Side-chain swaps in a minibinder directed at 1,4-dihydroxy-6-naphthoate synthase

The starting design is a 93-residue minibinder that rests its first and third helices against 1,4-dihydroxy-6-naphthoate synthase from Paenibacillus, or possibly one domain of that enzyme. All structures and changes in binding described here are computed, not measured.

Target sequence: MLLDEIDLFCKMFIDTDAGYEEVAQYVSESIDGKRGRWVISSPCCAIYLRGNDEFDESKRLEHPCGFLFSRYYLDIEPNEGIDSYFYIACISKLLVDLRDSGCRAVAACDFEQMLT

Starting design: MSEKERKQQKRGERLANVHANPVVRYLSDVLSGDEGPEVRAKMKATALAIIAEYREKNPGADPEDARVWRKLFHEADKGGRAEKKKIRAEKAQ

The predicted pose of the binder on its target:
Amino acid sequence: MLLDEIDLFCKMFIDTDAGYEEVAQYVSESIDGKRGRWVISSPCCAIYLRGNDEFDESKRLEHPCGFLFSRYYLDIEPNEGIDSYFYIACISKLLVDLRDSGCRAVAACDFEQMLT
Amino acid sequence: MSEKERKQQKRGERLANVHANPVVRYLSDVLSGDEGPEVRAKMKATALAIIAEYREKNPGADPEDARVWRKLFHEADKGGRAEKKKIRAEKAQ
């Protein structure tokens, strides 16, 4: 697969009962990120952690669309000049680390097949 | 009509015409933000158009497959972000 022309933007849905600050800590630890006012910045990417206005306790575990009702999501953007394979590896690690922390996490992006 | 073709048509109809399609609702209610009803309507129309195109290109897509919904959501979100950027650029003129 050629990565030169794909969009590296990634939205990652995160469902958990953990609070915002705890999730922000999980994310920053995974990617070696530094928390700023609006963004978690790392060597590979900038991540914006957001509460999901569509969060729905009764729907978040439903199949197949429960992910849309997750408590949080990340908007993830690659840093300028980052190697695409390195960036994708960072996103893969983030997914694994979030899941190991007890979150239900899924990515919606052009390169999802490389994350599984 | 073969059984395979009938099954594919039913799958397409479930993707396109489910009451309160969660992808459409998410984009029209969340991605539009507080930009007003005109933006919300444009975002909804964009989501519906992308779903229709996805159905046409993927007639056997399984509505019970979460990967199908993630891809559909991704395409709709990408198209919605592009439409919102276009609207904002037009306002800045």
């Amino acid at each position: 697969m050629l990565l030169d022309e794909i969009d590296l933007f990634c939205k990652m849905f995160i469902d958990t009962d953990a609070g915002y600050e705890e999730v922000a800590q999980y994310v920053s630890e995974s990617i070696d990120g530094k928390r700023g006012r609006w963004v978690i910045s790392s060597p590979c990417c900038a991540i914006y952690l957001r509460g999901n206005d569509e969060f729905d306790e009764s729907k978040r575990l439903e199949h197949p669309c429960g992910f849309l009702f997750s408590r949080y999501y990340l908007d993830i953007e690659p840093n300028e000049g980052i190697d695409s394979y390195f960036y994708i590896a960072c996103i893969s690690k983030l997914l694994v680390d979030l899941r190991d922390s007890g979150c239900r996490a899924v990515a919606a992006c052009d390169f999802e097949q490389m994350l599984t | 009509m073969s059984e395979k073709e009938r099954k594919q048509q039913k799958r397409g109809e479930r993707l396109a015409n489910v009451h309160a399609n969660p992808v459409v609702r998410y984009l029209s209610d969340v991605l539009s933000g507080d930009e007003g009803p005109e933006v919300r309507a444009k975002m909804k129309a964009t989501a519906l158009a992308i779903i229709a195109e996805y159905r046409e290109k993927n007639p056997g897509a399984d509505p019970e497959d979460a990967r199908v919904w993630r891809k559909l959501f991704h395409e709709a979100d990408k198209g919605g972000r592009a439409e919102k950027k276009k609207i904002r650029a037009e306002k800045a003129q």

On binder helix 1, Pro22 lies against target Cys65 and Leu68, and Arg25 forms a salt bridge with target Glu54. From the loops, binder Val30 touches the same glutamate and binder Glu64 makes a backbone hydrogen bond to target His63. Helix 3 lays Ala66, Trp69, Arg70 and Phe73 across a largely nonpolar surface that includes target Phe13, Pro64, Phe67 and Leu68. Binder Arg70 also pairs with target Glu112, while binder His74, Glu75 and Lys78 gather around target Asp110. Each mutant is compared with the working design, the best so far, and every swap refers to a binder residue.

1. Relative to the starting design, the Tyr26→Gln mutant is predicted to bind worse. The tyrosine, on helix 1, has no lasting contact with the target, whereas glutamine hydrogen-bonds to target Asn52 and touches Glu54 and Leu68. Binder Val30, however, loses target Glu54. The new hydrogen bond may not repay that loss and the cost of taking an amide out of water. Tyr26 stays.

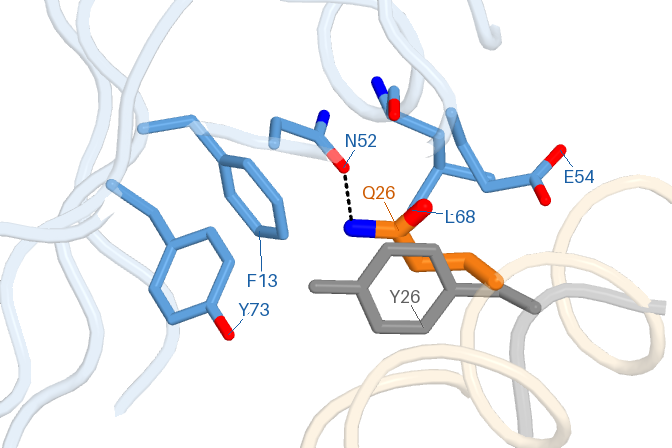
Tyr26→Gln, with the old side chain in gray, the new one in orange, and target Phe13, Asn52, Glu54, Leu68 and Tyr73 in blue. Each close-up shows one of several predicted models, with close polar atoms joined by dashes; the discussion ignores those that don't recur across predictions.

2. Under Glu64→Gln, the interface is expected to become weaker. This loop residue keeps its backbone hydrogen bond to target His63, so its own contacts do not explain the result. Binder Arg25 now sits near target Lys59, and repulsion between these positive charges may contribute. The swap is dropped.

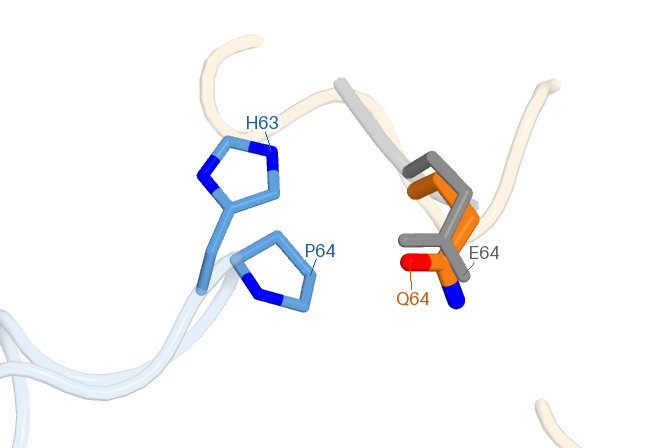
Glu64→Gln beside target His63 and Pro64.

3. When Tyr26→Trp is introduced, predicted binding is greatly improved. Where tyrosine had no stable partner, tryptophan nestles among target Lys11, Phe13, Glu54, Leu68 and Tyr73, with hydrogen bonds to Asn52 and the backbone of Leu68. Binder Arg25 and Val30 also gain packing against target Glu54 and Tyr73, respectively. The indole probably suits this mixed site because it combines a broad nonpolar face with a hydrogen-bond donor. This mutant becomes the working design.

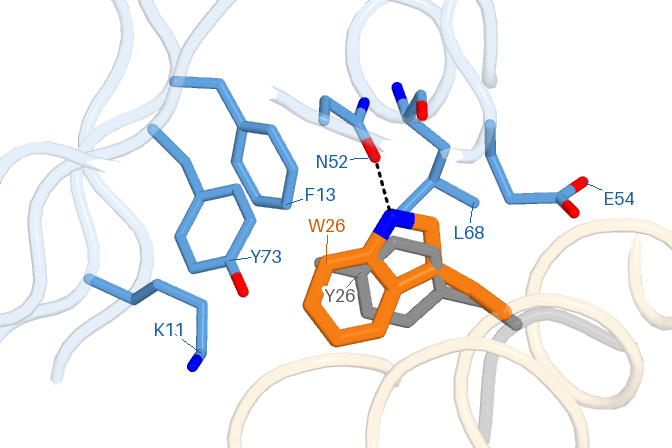
Tyr26→Trp with target Lys11, Phe13, Asn52, Glu54, Leu68 and Tyr73.

4. Against the working design, the His74→Asn mutant is predicted to bind better. On helix 3, asparagine preserves the histidine's contacts with target Ala108 and Cys109 and its hydrogen bond to Asp110. It no longer presses against that aspartate, while binder Lys78 now does. The smaller amide may fit this target loop more comfortably and leave room for the lysine. Asn74 is carried forward.

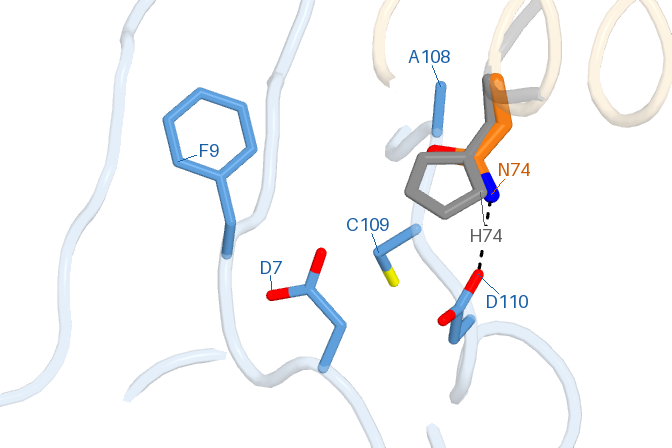
His74→Asn with target Asp7, Phe9, Ala108, Cys109 and Asp110.

5. With Pro22→Phe, the modelled interface becomes neither stronger nor weaker. Proline touches target Cys65, Leu68 and Phe69, and phenylalanine exchanges Leu68 for Lys59. Binder His19 gains target Pro64 and Cys65, but binder Trp69 loses target Phe67. The gains and losses appear to cancel, and the working design keeps proline.

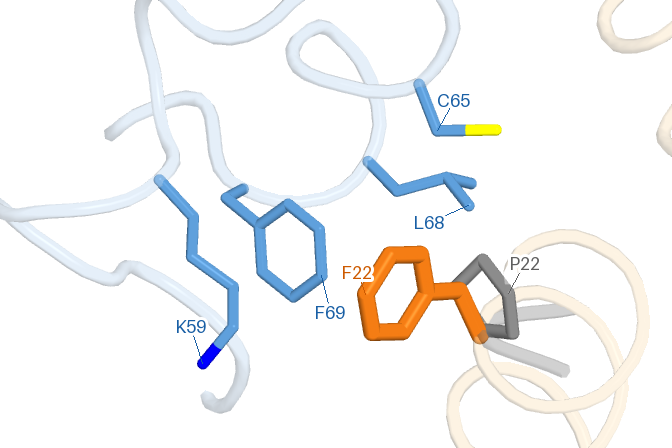
Pro22→Phe with target Lys59, Cys65, Leu68 and Phe69.

6. When Trp26→Gln enters the working design, predicted binding is greatly weakened. Glutamine retains the hydrogen bond to target Asn52 and the contact with Glu54, but gives up Lys11, Phe13, Leu68 and Tyr73. Binder Val30, Phe73 and Asp77 also lose contacts. This suggests that the tryptophan's value lies largely in the surface it buries, which the Asn52 bond cannot replace. The swap is not kept.

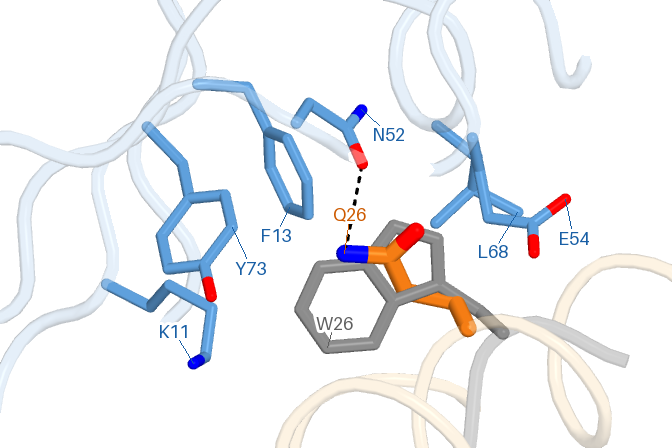
Trp26→Gln with target Lys11, Phe13, Asn52, Glu54, Leu68 and Tyr73.

7. Compared with the working design, Arg14→Glu + Pro22→Phe + Trp26→Gln is predicted to bind better. Helix 1 now meets the target differently. Position 14, previously unengaged, forms a salt bridge with target Lys59 and leans on Phe69. Binder Phe22 leaves the proline's site for target Phe13, Asn52, Glu54 and Tyr73, much of the tryptophan's former patch, while binder Gln26 hydrogen-bonds to target Tyr73 and Asp75. Binder Arg11 gains target Pro64 and Cys65, and binder Val18 gains target Glu54. One aromatic ring plausibly stands in for another, which would explain why glutamine is tolerated here. Since Arg14→Glu is not tested alone and neither other swap helps alone, the credit belongs to the combination. All three are carried forward.

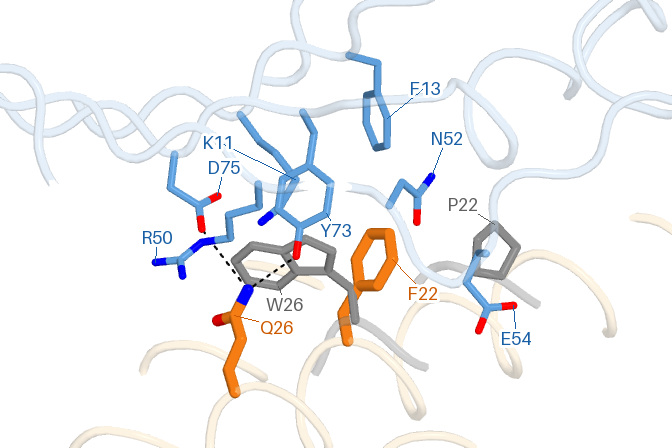
Trp26→Gln and Pro22→Phe, with the old binder laid onto the new pose, near target Phe13, Asn52, Glu54, Tyr73 and Asp75.

8. Under Leu15→Glu, the interface is expected to become much weaker. The leucine, on helix 1, only grazes target Leu68, and glutamate finds no lasting partner. Nearby, binder Arg11 loses target Pro64 and Cys65, and binder Glu14 loses its salt bridge to target Lys59. A charge in place of a nonpolar side chain may unsettle how this stretch of helix sits. Leu15 stays.

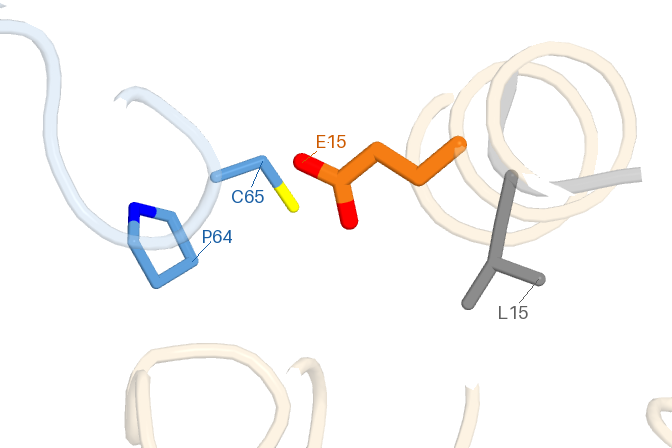
Leu15→Glu, with the old binder superimposed on the new pose, near target Pro64 and Cys65.

9. When Arg70→Lys is introduced, computed binding is sharply weakened. Like arginine, lysine reaches from helix 3 to target Phe67 and Val106 and forms a salt bridge with Glu112, so the contacts do not account for the drop. Arginine's flat guanidinium group may offer a packing or hydrogen-bond geometry that an amine cannot. Arg70 is retained.

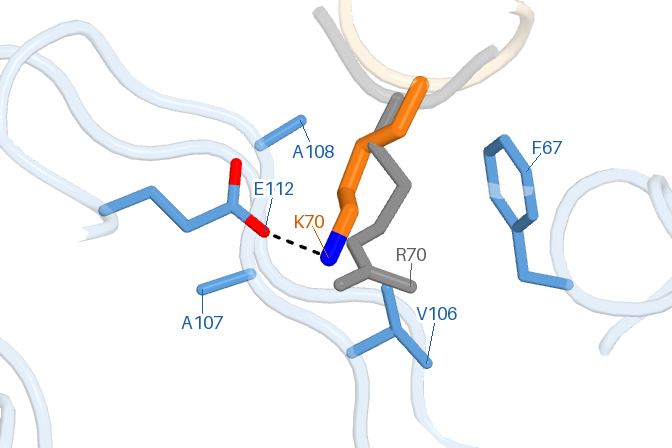
Arg70→Lys with target Phe67, Val106, Ala107, Ala108 and Glu112.

10. The Glu14→Asp mutant is predicted to be about equivalent to the working design. The shorter acid keeps both the salt bridge to target Lys59 and the contact with Phe69, although binder Lys10 now lies near that like-charged lysine. A carboxylate of either length seems to serve, and Glu14 remains.

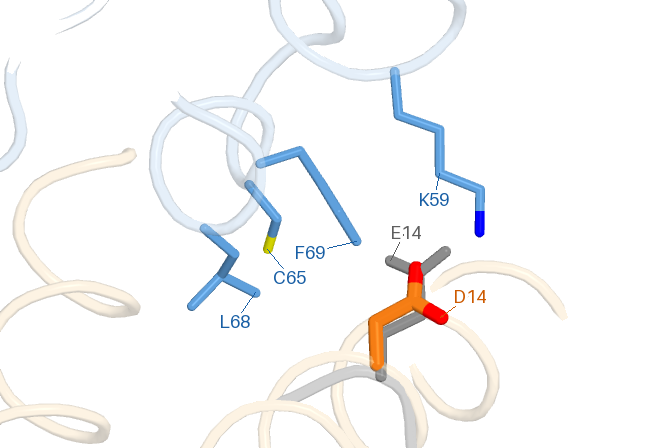
Glu14→Asp with target Lys59, Cys65, Leu68 and Phe69.

11. Under Arg70→Phe + Phe73→Val + Asn74→Tyr, the modelled interface becomes far weaker. On helix 3, Phe70 still covers target Phe67 and Val106 but cannot form a salt bridge with Glu112. Binder Val73 keeps target Phe67 and adds Ala108, while losing Lys11, Phe13 and Leu68. Binder Tyr74 reaches target Phe9 and moves its hydrogen bond from Asp110 to Asp7. Binder Arg11 and Glu14 lose packing too. Lost charge pairing and aromatic bulk are plausible causes, but their effects cannot be separated here. None of the swaps is kept.

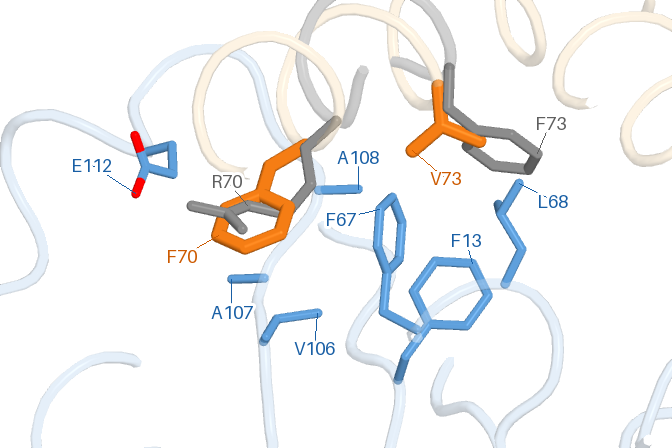
Arg70→Phe and Phe73→Val with target Phe13, Phe67, Leu68, Val106, Ala108 and Glu112.

12. When Glu14→Ser + Leu15→Val + Phe22→Thr is introduced, predicted binding is greatly weakened. All three helix 1 side chains shrink. Serine loses target Lys59 and Phe69, valine loses the light touch on target Leu68, and threonine meets only target Phe69, leaving the patch around Phe13 and Tyr73. Binder Arg11 and Val18 also shed contacts. The helix probably loses its anchors, though no single swap can be blamed. The working design is unchanged.

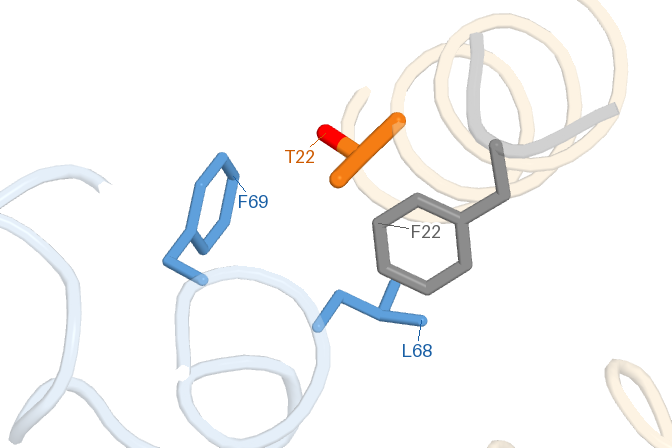
Phe22→Thr, with the old binder laid onto the new pose, beside target Leu68 and Phe69.

13. Against the working design, the Arg70→Met mutant is predicted to bind far worse. Methionine maintains the nonpolar contacts with target Phe67 and Val106 but has no charge to offer Glu112. Because lysine keeps that salt bridge and also fares badly, the site seems to need arginine's particular head group, beyond charge or packing alone. Arg70 stays.

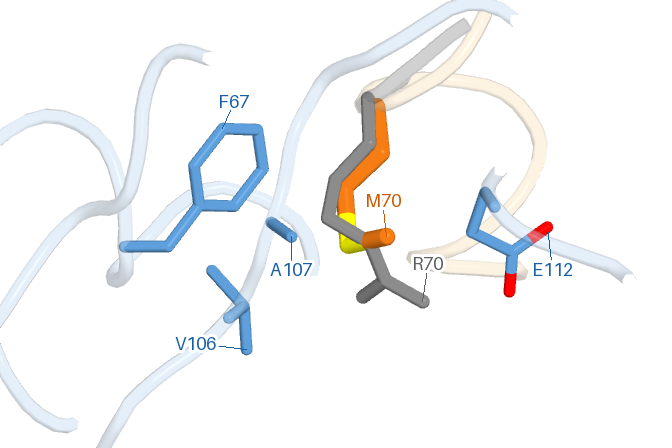
Arg70→Met with target Phe67, Val106, Ala107 and Glu112.

14. With Phe73→Gly, the interface is expected to become weaker. The ring spans target Lys11, Phe13, Phe67 and Leu68, and glycine holds none of them. Glycine also tends to destabilize helices. Binder Arg11 and Glu14 lose packing, but binder His19 and Phe22 pick up target Leu68, and binder Asp29 pairs with target Arg50, perhaps cushioning the loss. Phe73 is retained.

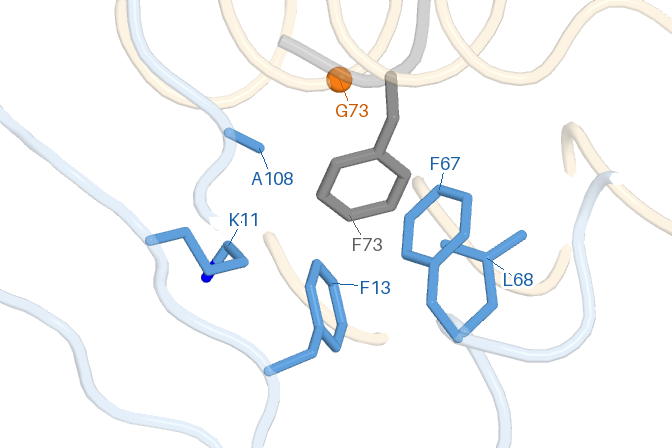
Phe73→Gly with target Lys11, Phe13, Phe67, Leu68 and Ala108.

15. When Arg81→Leu is introduced, computed binding is much weakened. This helix 3 arginine forms a salt bridge with target Asp7 and lies against Phe9, whereas the shorter, uncharged leucine engages neither. Helix 1 gains some contacts, but binder Arg11 loses target Pro64 and Cys65, and binder Glu14 loses its salt bridge. Arg81 may therefore help to set the whole pose, and it is kept.

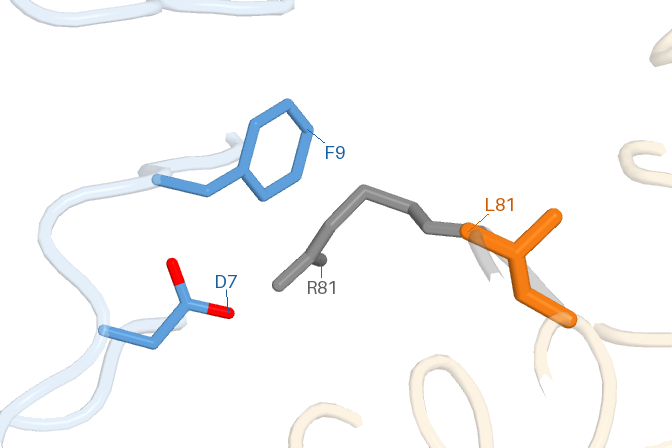
Arg81→Leu beside target Asp7 and Phe9.

16. The Arg11→Tyr mutant is predicted to bind about as well as the working design. Both side chains extend from helix 1 to rest on target Pro64 and Cys65, suggesting that this contact depends on packing surface more than on charge. Arg11 remains.

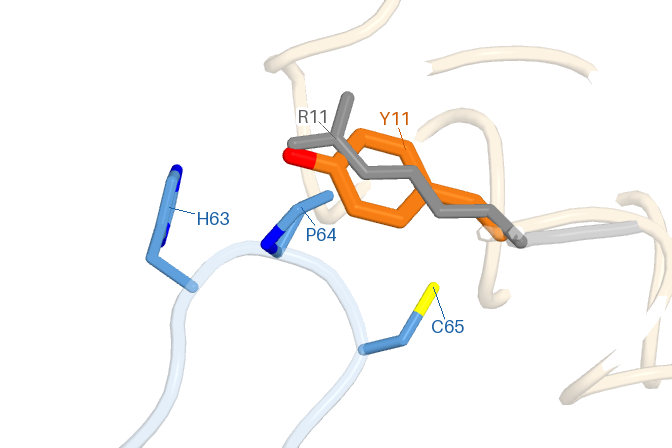
Arg11→Tyr with target His63, Pro64 and Cys65.

The best design overall is mutant 7, which is predicted to bind far better than the starting design and has a confidently modelled interface. It differs from the start by Arg14→Glu + Pro22→Phe + Tyr26→Gln + His74→Asn.

Final design: MSEKERKQQKRGEELANVHANFVVRQLSDVLSGDEGPEVRAKMKATALAIIAEYREKNPGADPEDARVWRKLFNEADKGGRAEKKKIRAEKAQ

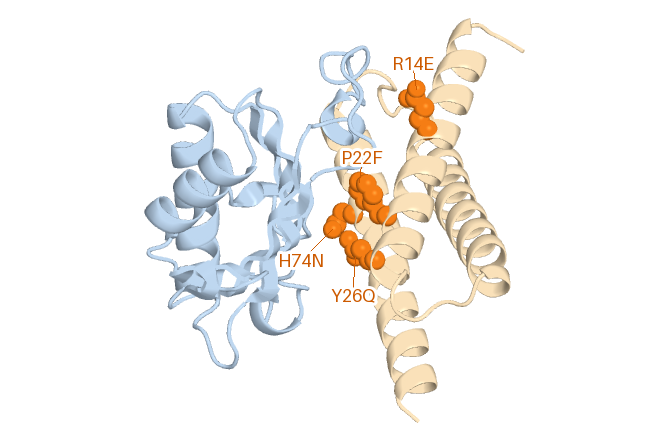
The final complex, with the target in pale blue, the binder in pale orange and the side chains that differ from the start as orange spheres.

On helix 1, the predictions favor an aromatic ring against target Phe13 and Tyr73. Binder Trp26 can supply it, but the preferred arrangement uses Phe22 together with Gln26, which bonds to target Tyr73 and Asp75, and an acid of either length at position 14, facing target Lys59. Binder position 11 accepts arginine or tyrosine, and position 15 prefers leucine to glutamate despite its slight contact.

On helix 3, they favor arginine at 70 for target Phe67, Val106 and Glu112, phenylalanine at 73 for the nonpolar surface around target Leu68, asparagine at 74 for target Asp110, and arginine at 81 for target Asp7 and Phe9. Binder Ala66 and Trp69 also line the interface, but their preferences are untested. The predictions argue against replacing Arg70 even with lysine, putting leucine at 81, neutralizing the binder's loop residue Glu64, or removing an interfacial aromatic ring without another to take its place.